Sequence changes in a minibinder against a Moorena Uma2 family endonuclease

The target is a Uma2 family endonuclease from an unclassified Moorena, possibly a single domain of the protein.

Target sequence: MPRLPIYSRLGVPEIWCYDSGKLTIYLLQEGEYVEQAKSRVFPELPIQELPSLIERHRADGRRAIRRTVRDWARNYF

Starting minibinder sequence: NEEKKYYKKLKKEVEEAIEELEKSKKKSELVWLILLIILAAVDKAEDENDESALKQIKKFFSSGGLESLRQAAEGADKDDKEIILINQ

In silico complex, binder last:
């Protein structure tokens, strides 16, 4: 969060921040970042599901998560 | 054709990035997961000829999305804080 003013000056249109198990999307609107539920450039990315998938990776291992992600993509993309 | 060659090359580049992350001591679980999702999405969209999904993926990558993900992975912090800049 402390670098948002720097990114605003650089004109970065979209920022994803993963901090302490929480994923937040910020969109630059009139010089300020506004939190959003979806990515503007990749709306199909499952933002709300990513934190739980990361936690499951830590518990179950990468092979299991790879299967979960592949199954998810077959249903939604 | 040219479009099919593009996605084949894109998938190969994504697969290489995934392998690098899995071997790296500096690991970004977020970037790793996003790359897996992208790879699976490209495969599915090609199988179904879903041009809308492919266009979204192409738009993300034509704006430097893979480079943004690689840079975020290089700067990953062990304190569970990751920031990805999408310059599109």
């Amino acid at each position: 969060m402390p670098r948002l003013p720097i990114y605003s000056r650089l004109g970065v249109p979209e920022i994803w921040c993963y901090d302490s198990g929480k994923l937040t999307i910020y969109l630059l609107q009139e010089g300020e970042y506004v939190e959003q539920a979806k990515s503007r450039v990749f709306p199909e990315l499952p933002i709300q599901e990513l934190p739980s998938l990361i936690e499951r990776h830590r518990a179950d291992g990468r092979r299991a998560i790879r299967r979960t992600v592949r199954d998810w993509a077959r249903n939604y993309f | 054709n040219e479009e099919k060659k593009y996605y084949k090359k894109l998938k190969k580049e994504v697969e290489e990035a995934i392998e690098e992350l899995e071997k790296s001591k500096k690991k970004s679980e977020l970037v790793w997961l996003i790359l897996l999702i992208i790879l699976a999405a490209v495969d599915k969209a090609e199988d179904e000829n879903d041009e809308s999904a492919l266009k979204q993926i192409k738009k993300f990558f034509s704006s430097g999305g893979l480079e943004s993900l690689r840079q975020a992975a290089e700067g990953a912090d062990k304190d569970d804080k990751e920031i990805i800049l999408i310059n599109q």

Every structure and outcome described here reflects how a computational prediction sees the interface, and none comes from a laboratory measurement.

The first step is L36T, and this variant is predicted to bind about as strongly as the starting design. In the binder's second helix, Leu36 rests against target Arg66, whereas the shorter threonine meets Val69. One contact appears simply to replace another, and the starting design remains the parent sequence.

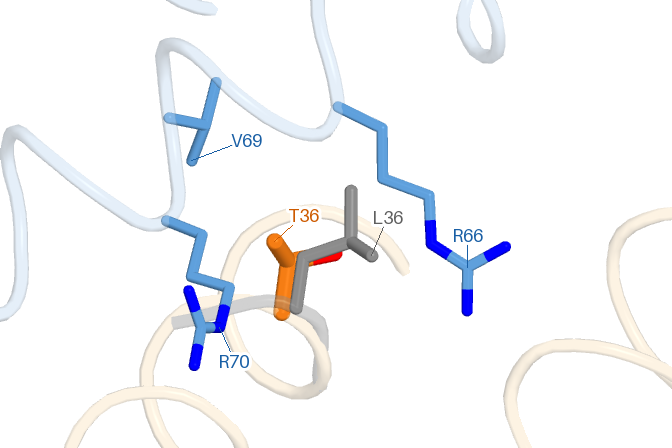
L36T beside target Arg66, Val69 and Arg70, with the old side chain in gray, the new one in orange and target residues in blue. Here and below, any dashes link polar atoms that lie close in one sampled model; the discussion ignores those that don't recur across predictions.

For A40G+I84H+L85E, the prediction is that binding is down. Glycine in the second helix only grazes target Arg70. In the binder's strand, His84 keeps the backbone hydrogen bond to target Trp16 but loses the side-chain contact, and Glu85 retains target Val12 while giving up Tyr7 and Ile15. Lost nonpolar contact is a plausible cause, and the mutations are discarded.

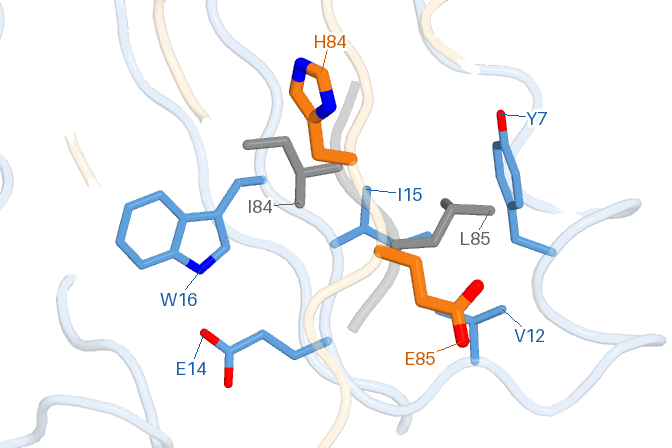
L85E and I84H with target Tyr7, Val12, Ile15 and Trp16.

With L33I+F60L+D80E, modelled binding holds. Binder Ile33 exchanges target Leu50 for His57, and Leu60, in the third helix, moves from target Val41 to Glu44 and Phe77. In the loop before the strand, Glu80 loses a backbone hydrogen bond to target Ser20. Gains and losses seem to balance, and the parent sequence stands.

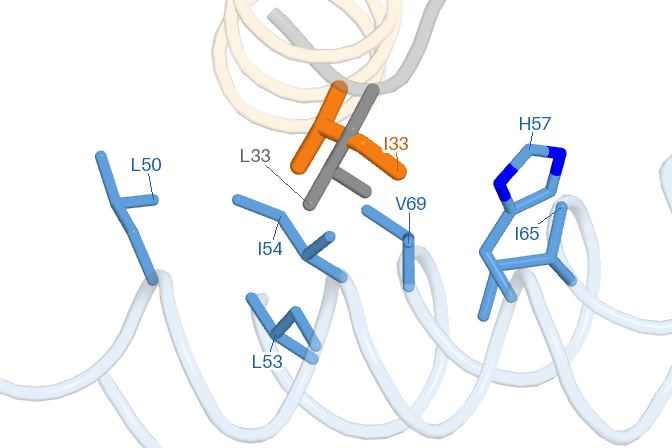
L33I among target Leu50, Leu53, Ile54 and His57.

The K81N+I83W+L85K variant is expected to bind about as strongly as the parent sequence. Binder Trp83 spreads beyond target Tyr7 to Arg3, Leu4, Ile15 and Cys17, and binder Asn81 also reaches Cys17. Lys85 keeps the leucine's partners, presumably through its long aliphatic stem. The broader contact brings no evident advantage and is not carried forward.

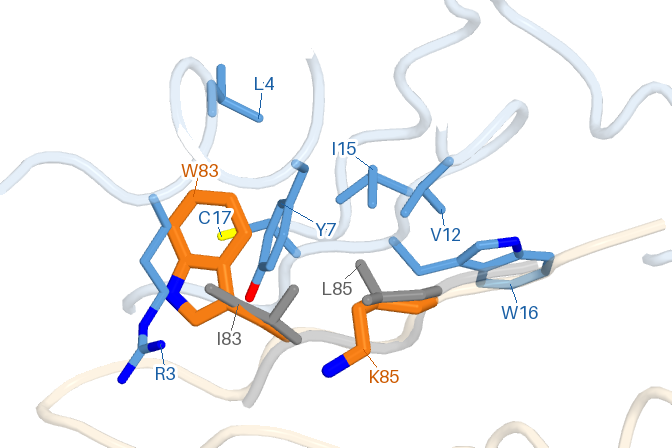
I83W and L85K with target Arg3, Leu4, Tyr7, Ile15 and Cys17.

The call for L36M+K44Q+D50T is that predicted binding is flat. Binder Met36 lies against target Arg66 as leucine did. Gln44, further along that helix, keeps target Arg74 but loses Phe77 and the hydrogen bond to its backbone, while the binder's loop residue 50 goes from marginal contact to none that persists. These contacts seem dispensable here, and the parent sequence is unchanged.

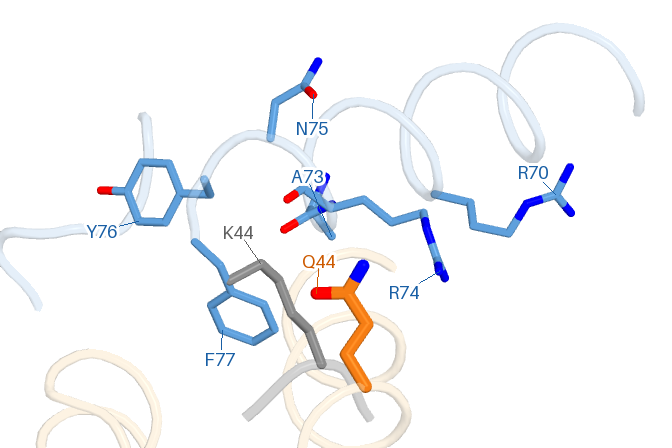
K44Q near target Arg74 and Phe77.

The next step is I38V, and computed binding improves. Ile38, in the binder's second helix, presses against target Phe42, which the valine hardly reaches, while binder Gln56 gains contact with target Phe77. Removing a methylene may let the helices settle more comfortably, although the contacts alone do not establish why. This variant becomes the parent sequence.

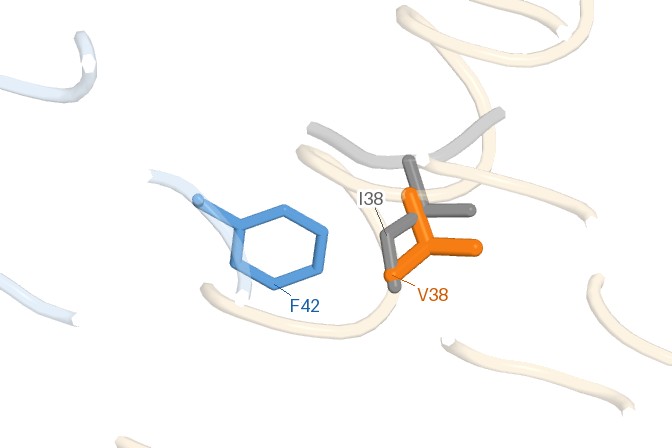
I38V next to target Phe42.

The L30Q+A41P+K81L variant is predicted to bind much less strongly. Binder Leu30 occupies a hydrophobic patch of target Trp16, Tyr18, Leu23 and Ile54, but glutamine meets only Cys17 and Tyr18, and the neighbouring binder Glu29 loses contacts. Pro41 still touches target Phe77, and Leu81 leaves target Asp19. A polar group in the patch and a proline in the helix could each be costly, and the set is dropped.

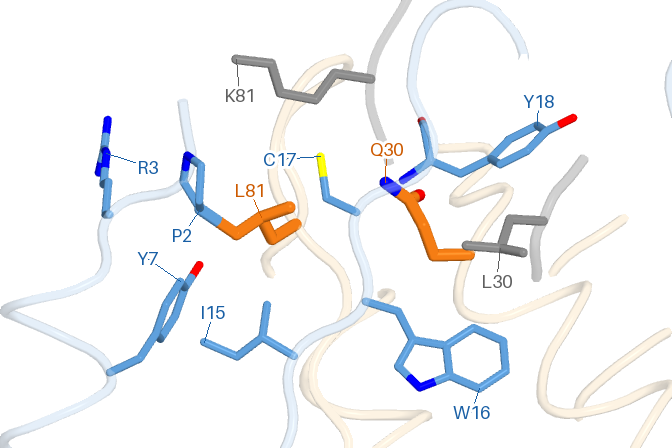
L30Q and K81L with target Tyr7, Trp16, Cys17 and Tyr18.

For I18L+L33A+I86F, predicted binding is sharply up. In the binder's strand, Phe86 preserves the contacts with target Glu14 and Trp16 and adds Val41. Binder Ala33 keeps target Leu50 and Ile54 but releases Leu53 and Val69, and residue 18 of the first helix remains peripheral. Binder Ile34 and Ile37 now reach target Phe42, suggesting that a smaller residue 33 lets the helix reseat while the aromatic ring fills space beside the strand. The contributions cannot be separated, and all three mutations enter the parent sequence.

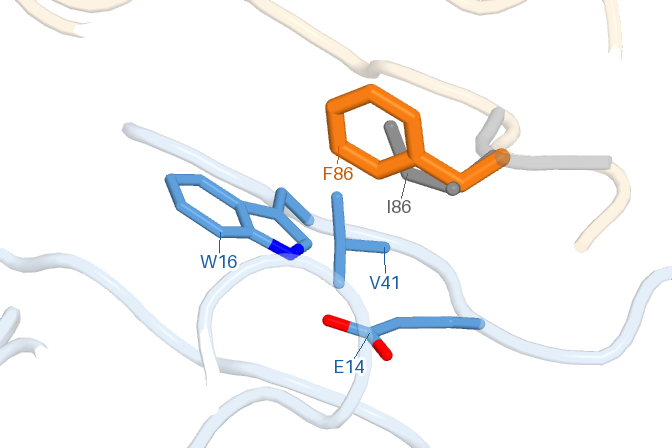
I86F with target Glu14, Trp16 and Val41.

When L36T+K59S+S63F is introduced, modelled binding improves. Binder residues 59 and 63, in the third helix, previously had no stable partner. Ser59 now meets target Val41, and Phe63 covers Pro13, Arg40 and Val41. Binder Thr36 adds target Arg70 to Arg66 and Val69. Since L36T alone was neutral in the starting design, the newly engaged target loops are the likelier source of the gain. This variant is the new parent sequence.

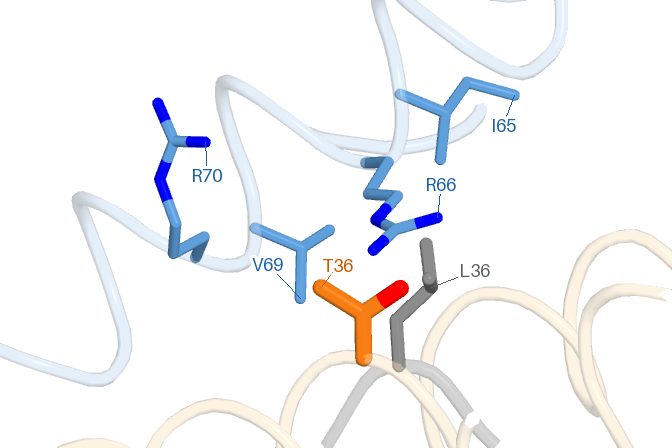
L36T with target Arg66, Val69 and Arg70.

The E82Q+I84E+F86L variant is expected to bind far less strongly. The parent sequence pairs its strand with the target's through backbone hydrogen bonds from binder residues 82, 84 and 86 to target Tyr18, Trp16 and Glu14, respectively. These pairings vanish: Gln82 and Glu84 turn to target Tyr7, and Leu86 lies against Pro13 and Val41. Binder Lys81 takes over the bond to Tyr18, suggesting that the strand has slipped out of register. The mutations are not kept.

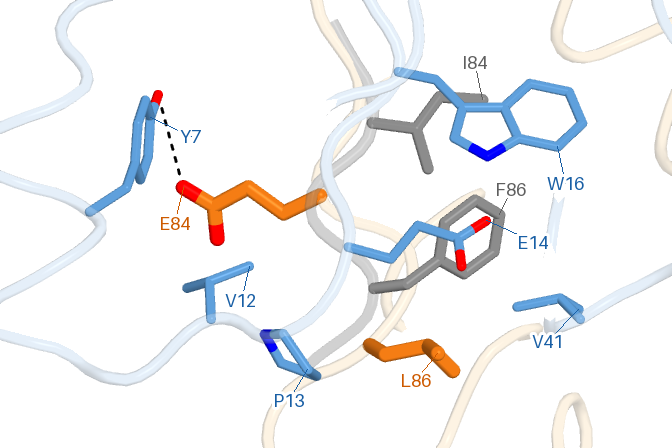
F86L and I84E with target Tyr7, Pro13, Glu14, Trp16 and Val41.

The call for I37V+F63P+E82P is that computed binding is steeply down. Binder Val37 trades target Val69 for Phe77, and Pro82 retains its backbone bond to target Tyr18. Pro63, however, abandons everything the phenylalanine covered. That loss, perhaps compounded by proline distorting the third helix, is a reasonable but unisolated explanation. The parent sequence stands.

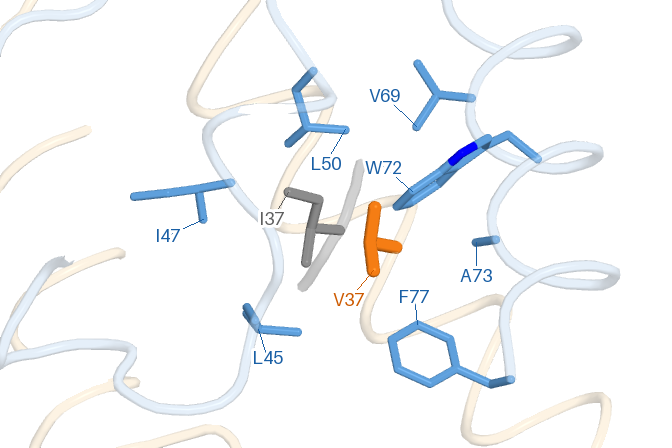
I37V among target Leu50, Val69, Trp72, Ala73 and Phe77.

With E22Q+I37F+K44M, predicted binding worsens. Gln22, in the binder's first helix, cannot keep the glutamate's salt bridge to target Arg63, while Met44 still meets target Phe77. Binder Phe37 stays with target Trp72 and Ala73 but swings from Leu50 and Val69 toward Phe42, Leu45 and Phe77. The ring may be too large for the isoleucine's site, though the lost charge could also matter. The set is discarded.

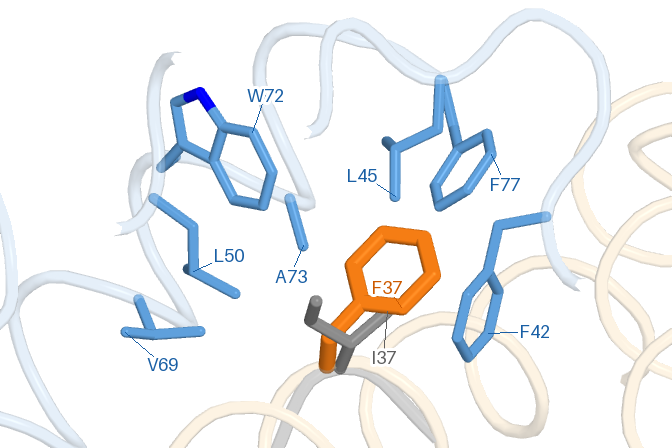
I37F with target Phe42, Leu45, Leu50, Val69, Trp72 and Phe77.

The I34F+L39Y+I84W variant is predicted to bind much more weakly. Binder Phe34 keeps target Trp16 and Phe42, Trp84 remains paired with target Trp16, and Tyr39 loses only a glancing contact with target Arg66. Apart from binder Ile37 leaving target Leu50, the contacts say little about so large a decline, although crowding around Trp16 is conceivable. The parent sequence is retained.

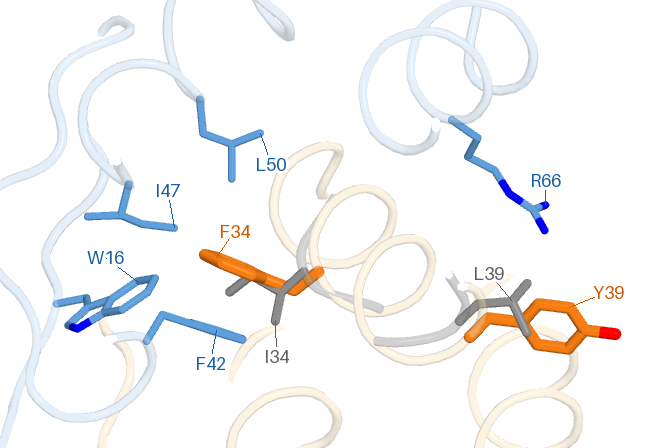
I34F and L39Y with target Trp16, Phe42, Leu50 and Arg66.

For T36E+I37A+F63G, modelled binding is down. Binder Glu36 forms a salt bridge with target Arg70 but leaves Val69. Ala37 scarcely reaches the hydrophobic site that isoleucine filled, and Gly63 has no lasting target contact. The new charge pair apparently cannot offset the removal of two large nonpolar side chains, and the mutations are dropped.

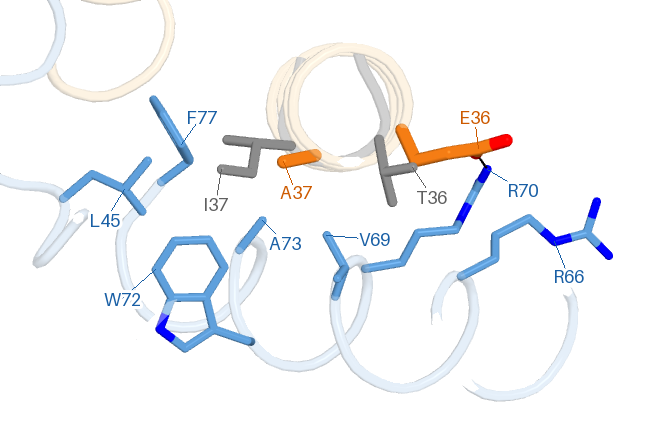
I37A and T36E with target Val69, Arg70, Trp72 and Ala73.

The next step is L30D, and predicted binding worsens greatly. Binder Leu30 lies against target Trp16 and Tyr18, whereas the aspartate variant yields no reliable bound arrangement, so its contacts cannot be described. Burying a carboxylate in this hydrophobic patch is probably expensive, consistent with the earlier set containing L30Q. The parent sequence keeps leucine.

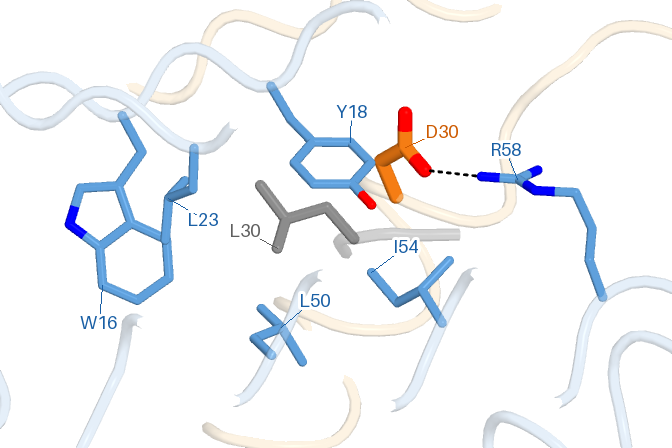
L30D with target Trp16, Tyr18, Leu23 and Ile54.

The W32D variant is expected to bind less strongly. Trp32, in the binder's second helix, lies across target Arg62, Ile65 and Arg66 and hydrogen bonds to the Arg62 backbone. Aspartate forms salt bridges with both arginines but loses that bond and Ile65, and binder Glu29 loses its own bridge to Arg62. The broad indole seems to suit this surface better than a complementary charge does, and tryptophan is kept.

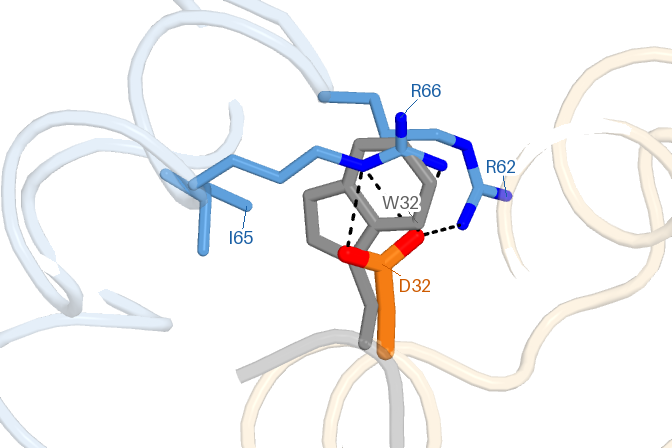
W32D with target Arg62, Ile65 and Arg66.

The call for K26E+W32Q+I84W is that computed binding is down. Binder Glu26, in a loop, preserves the backbone-mediated hydrogen bond to target Arg62. Gln32 only brushes target Arg62 and Arg66, and Trp84 keeps its backbone bond to target Trp16 without the side-chain contact. The result agrees with W32D, although position 84 may contribute. The parent sequence is unchanged.

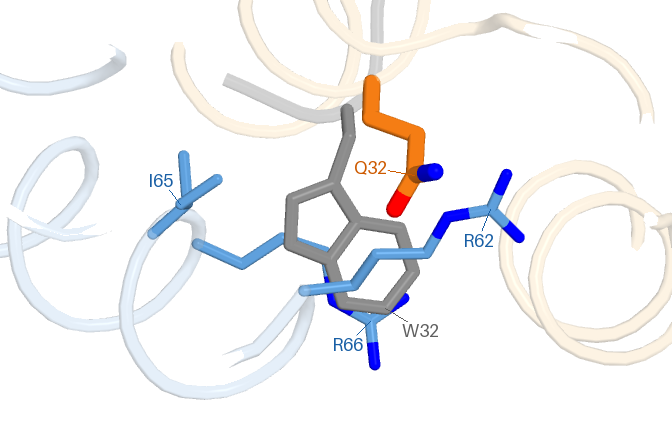
W32Q with target Arg62, Ile65 and Arg66.

With E29S+L30M+T36I, modelled binding holds. Binder Ser29 replaces salt bridges to target Arg58 and Arg62 with a hydrogen bond to Arg58, and Ile36 keeps the threonine's partners. Met30 retains target Trp16 and Tyr18 and extends to Leu23, Leu50 and Ile54. Position 30 thus seems to accept another flexible hydrophobic residue, whose reach may offset the lost bridges. These mutations are not adopted.

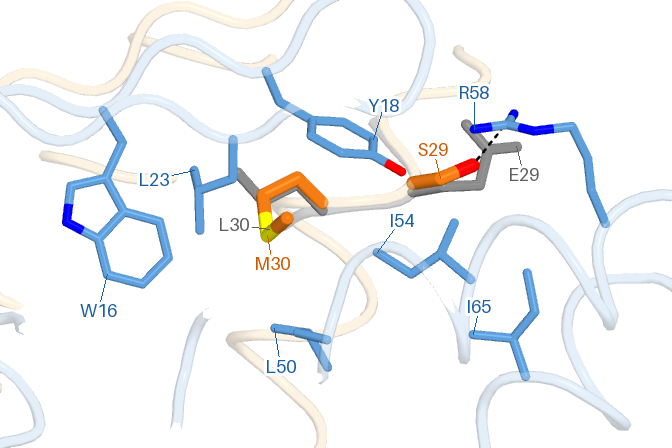
L30M and E29S with target Trp16, Tyr18, Leu23, Ile54 and Arg58.

The best design overall carries I18L+L33A+L36T+I38V+K59S+S63F+I86F. It is predicted to bind far better than the starting design, with a confidently modelled interface.

Final sequence: NEEKKYYKKLKKEVEEALEELEKSKKKSELVWAILTIVLAAVDKAEDENDESALKQIKSFFSFGGLESLRQAAEGADKDDKEIILFNQ

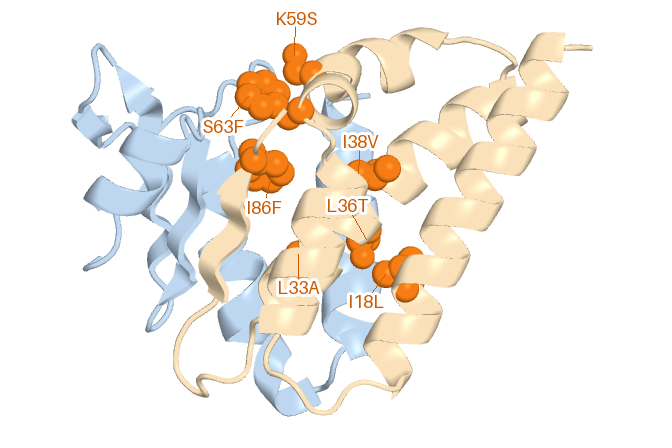
The final complex, with the target in pale blue, the binder in pale orange and side chains that differ from the start as orange spheres.

The predictions favor a binder that pairs a strand with target Glu14, Trp16 and Tyr18 and lays a largely hydrophobic helix alongside it. In the strand, they favor isoleucine at binder position 84 and phenylalanine at 86. In the helix, they favor leucine, or possibly methionine, at 30 against target Trp16 and Tyr18, tryptophan at 32 across target Arg62, Ile65 and Arg66, and isoleucine at 37 among target Leu50, Val69, Trp72 and Ala73. Smaller side chains appear to suit binder positions 33 and 38, position 36 is permissive, and phenylalanine at 63 extends the interface over target Pro13, Arg40 and Val41.

The predictions argue against polar or charged residues at binder positions 30 and 32, even where the target's arginines offer salt bridges. Every set that replaced binder Ile37, Phe63 or Ile84 also fared worse, as did those placing proline in a helix or added aromatic bulk at 34, although these mutations were only examined in combination. On the whole, the modelled interface rewards well-fitted nonpolar side chains and intact strand pairing more than extra size or charge.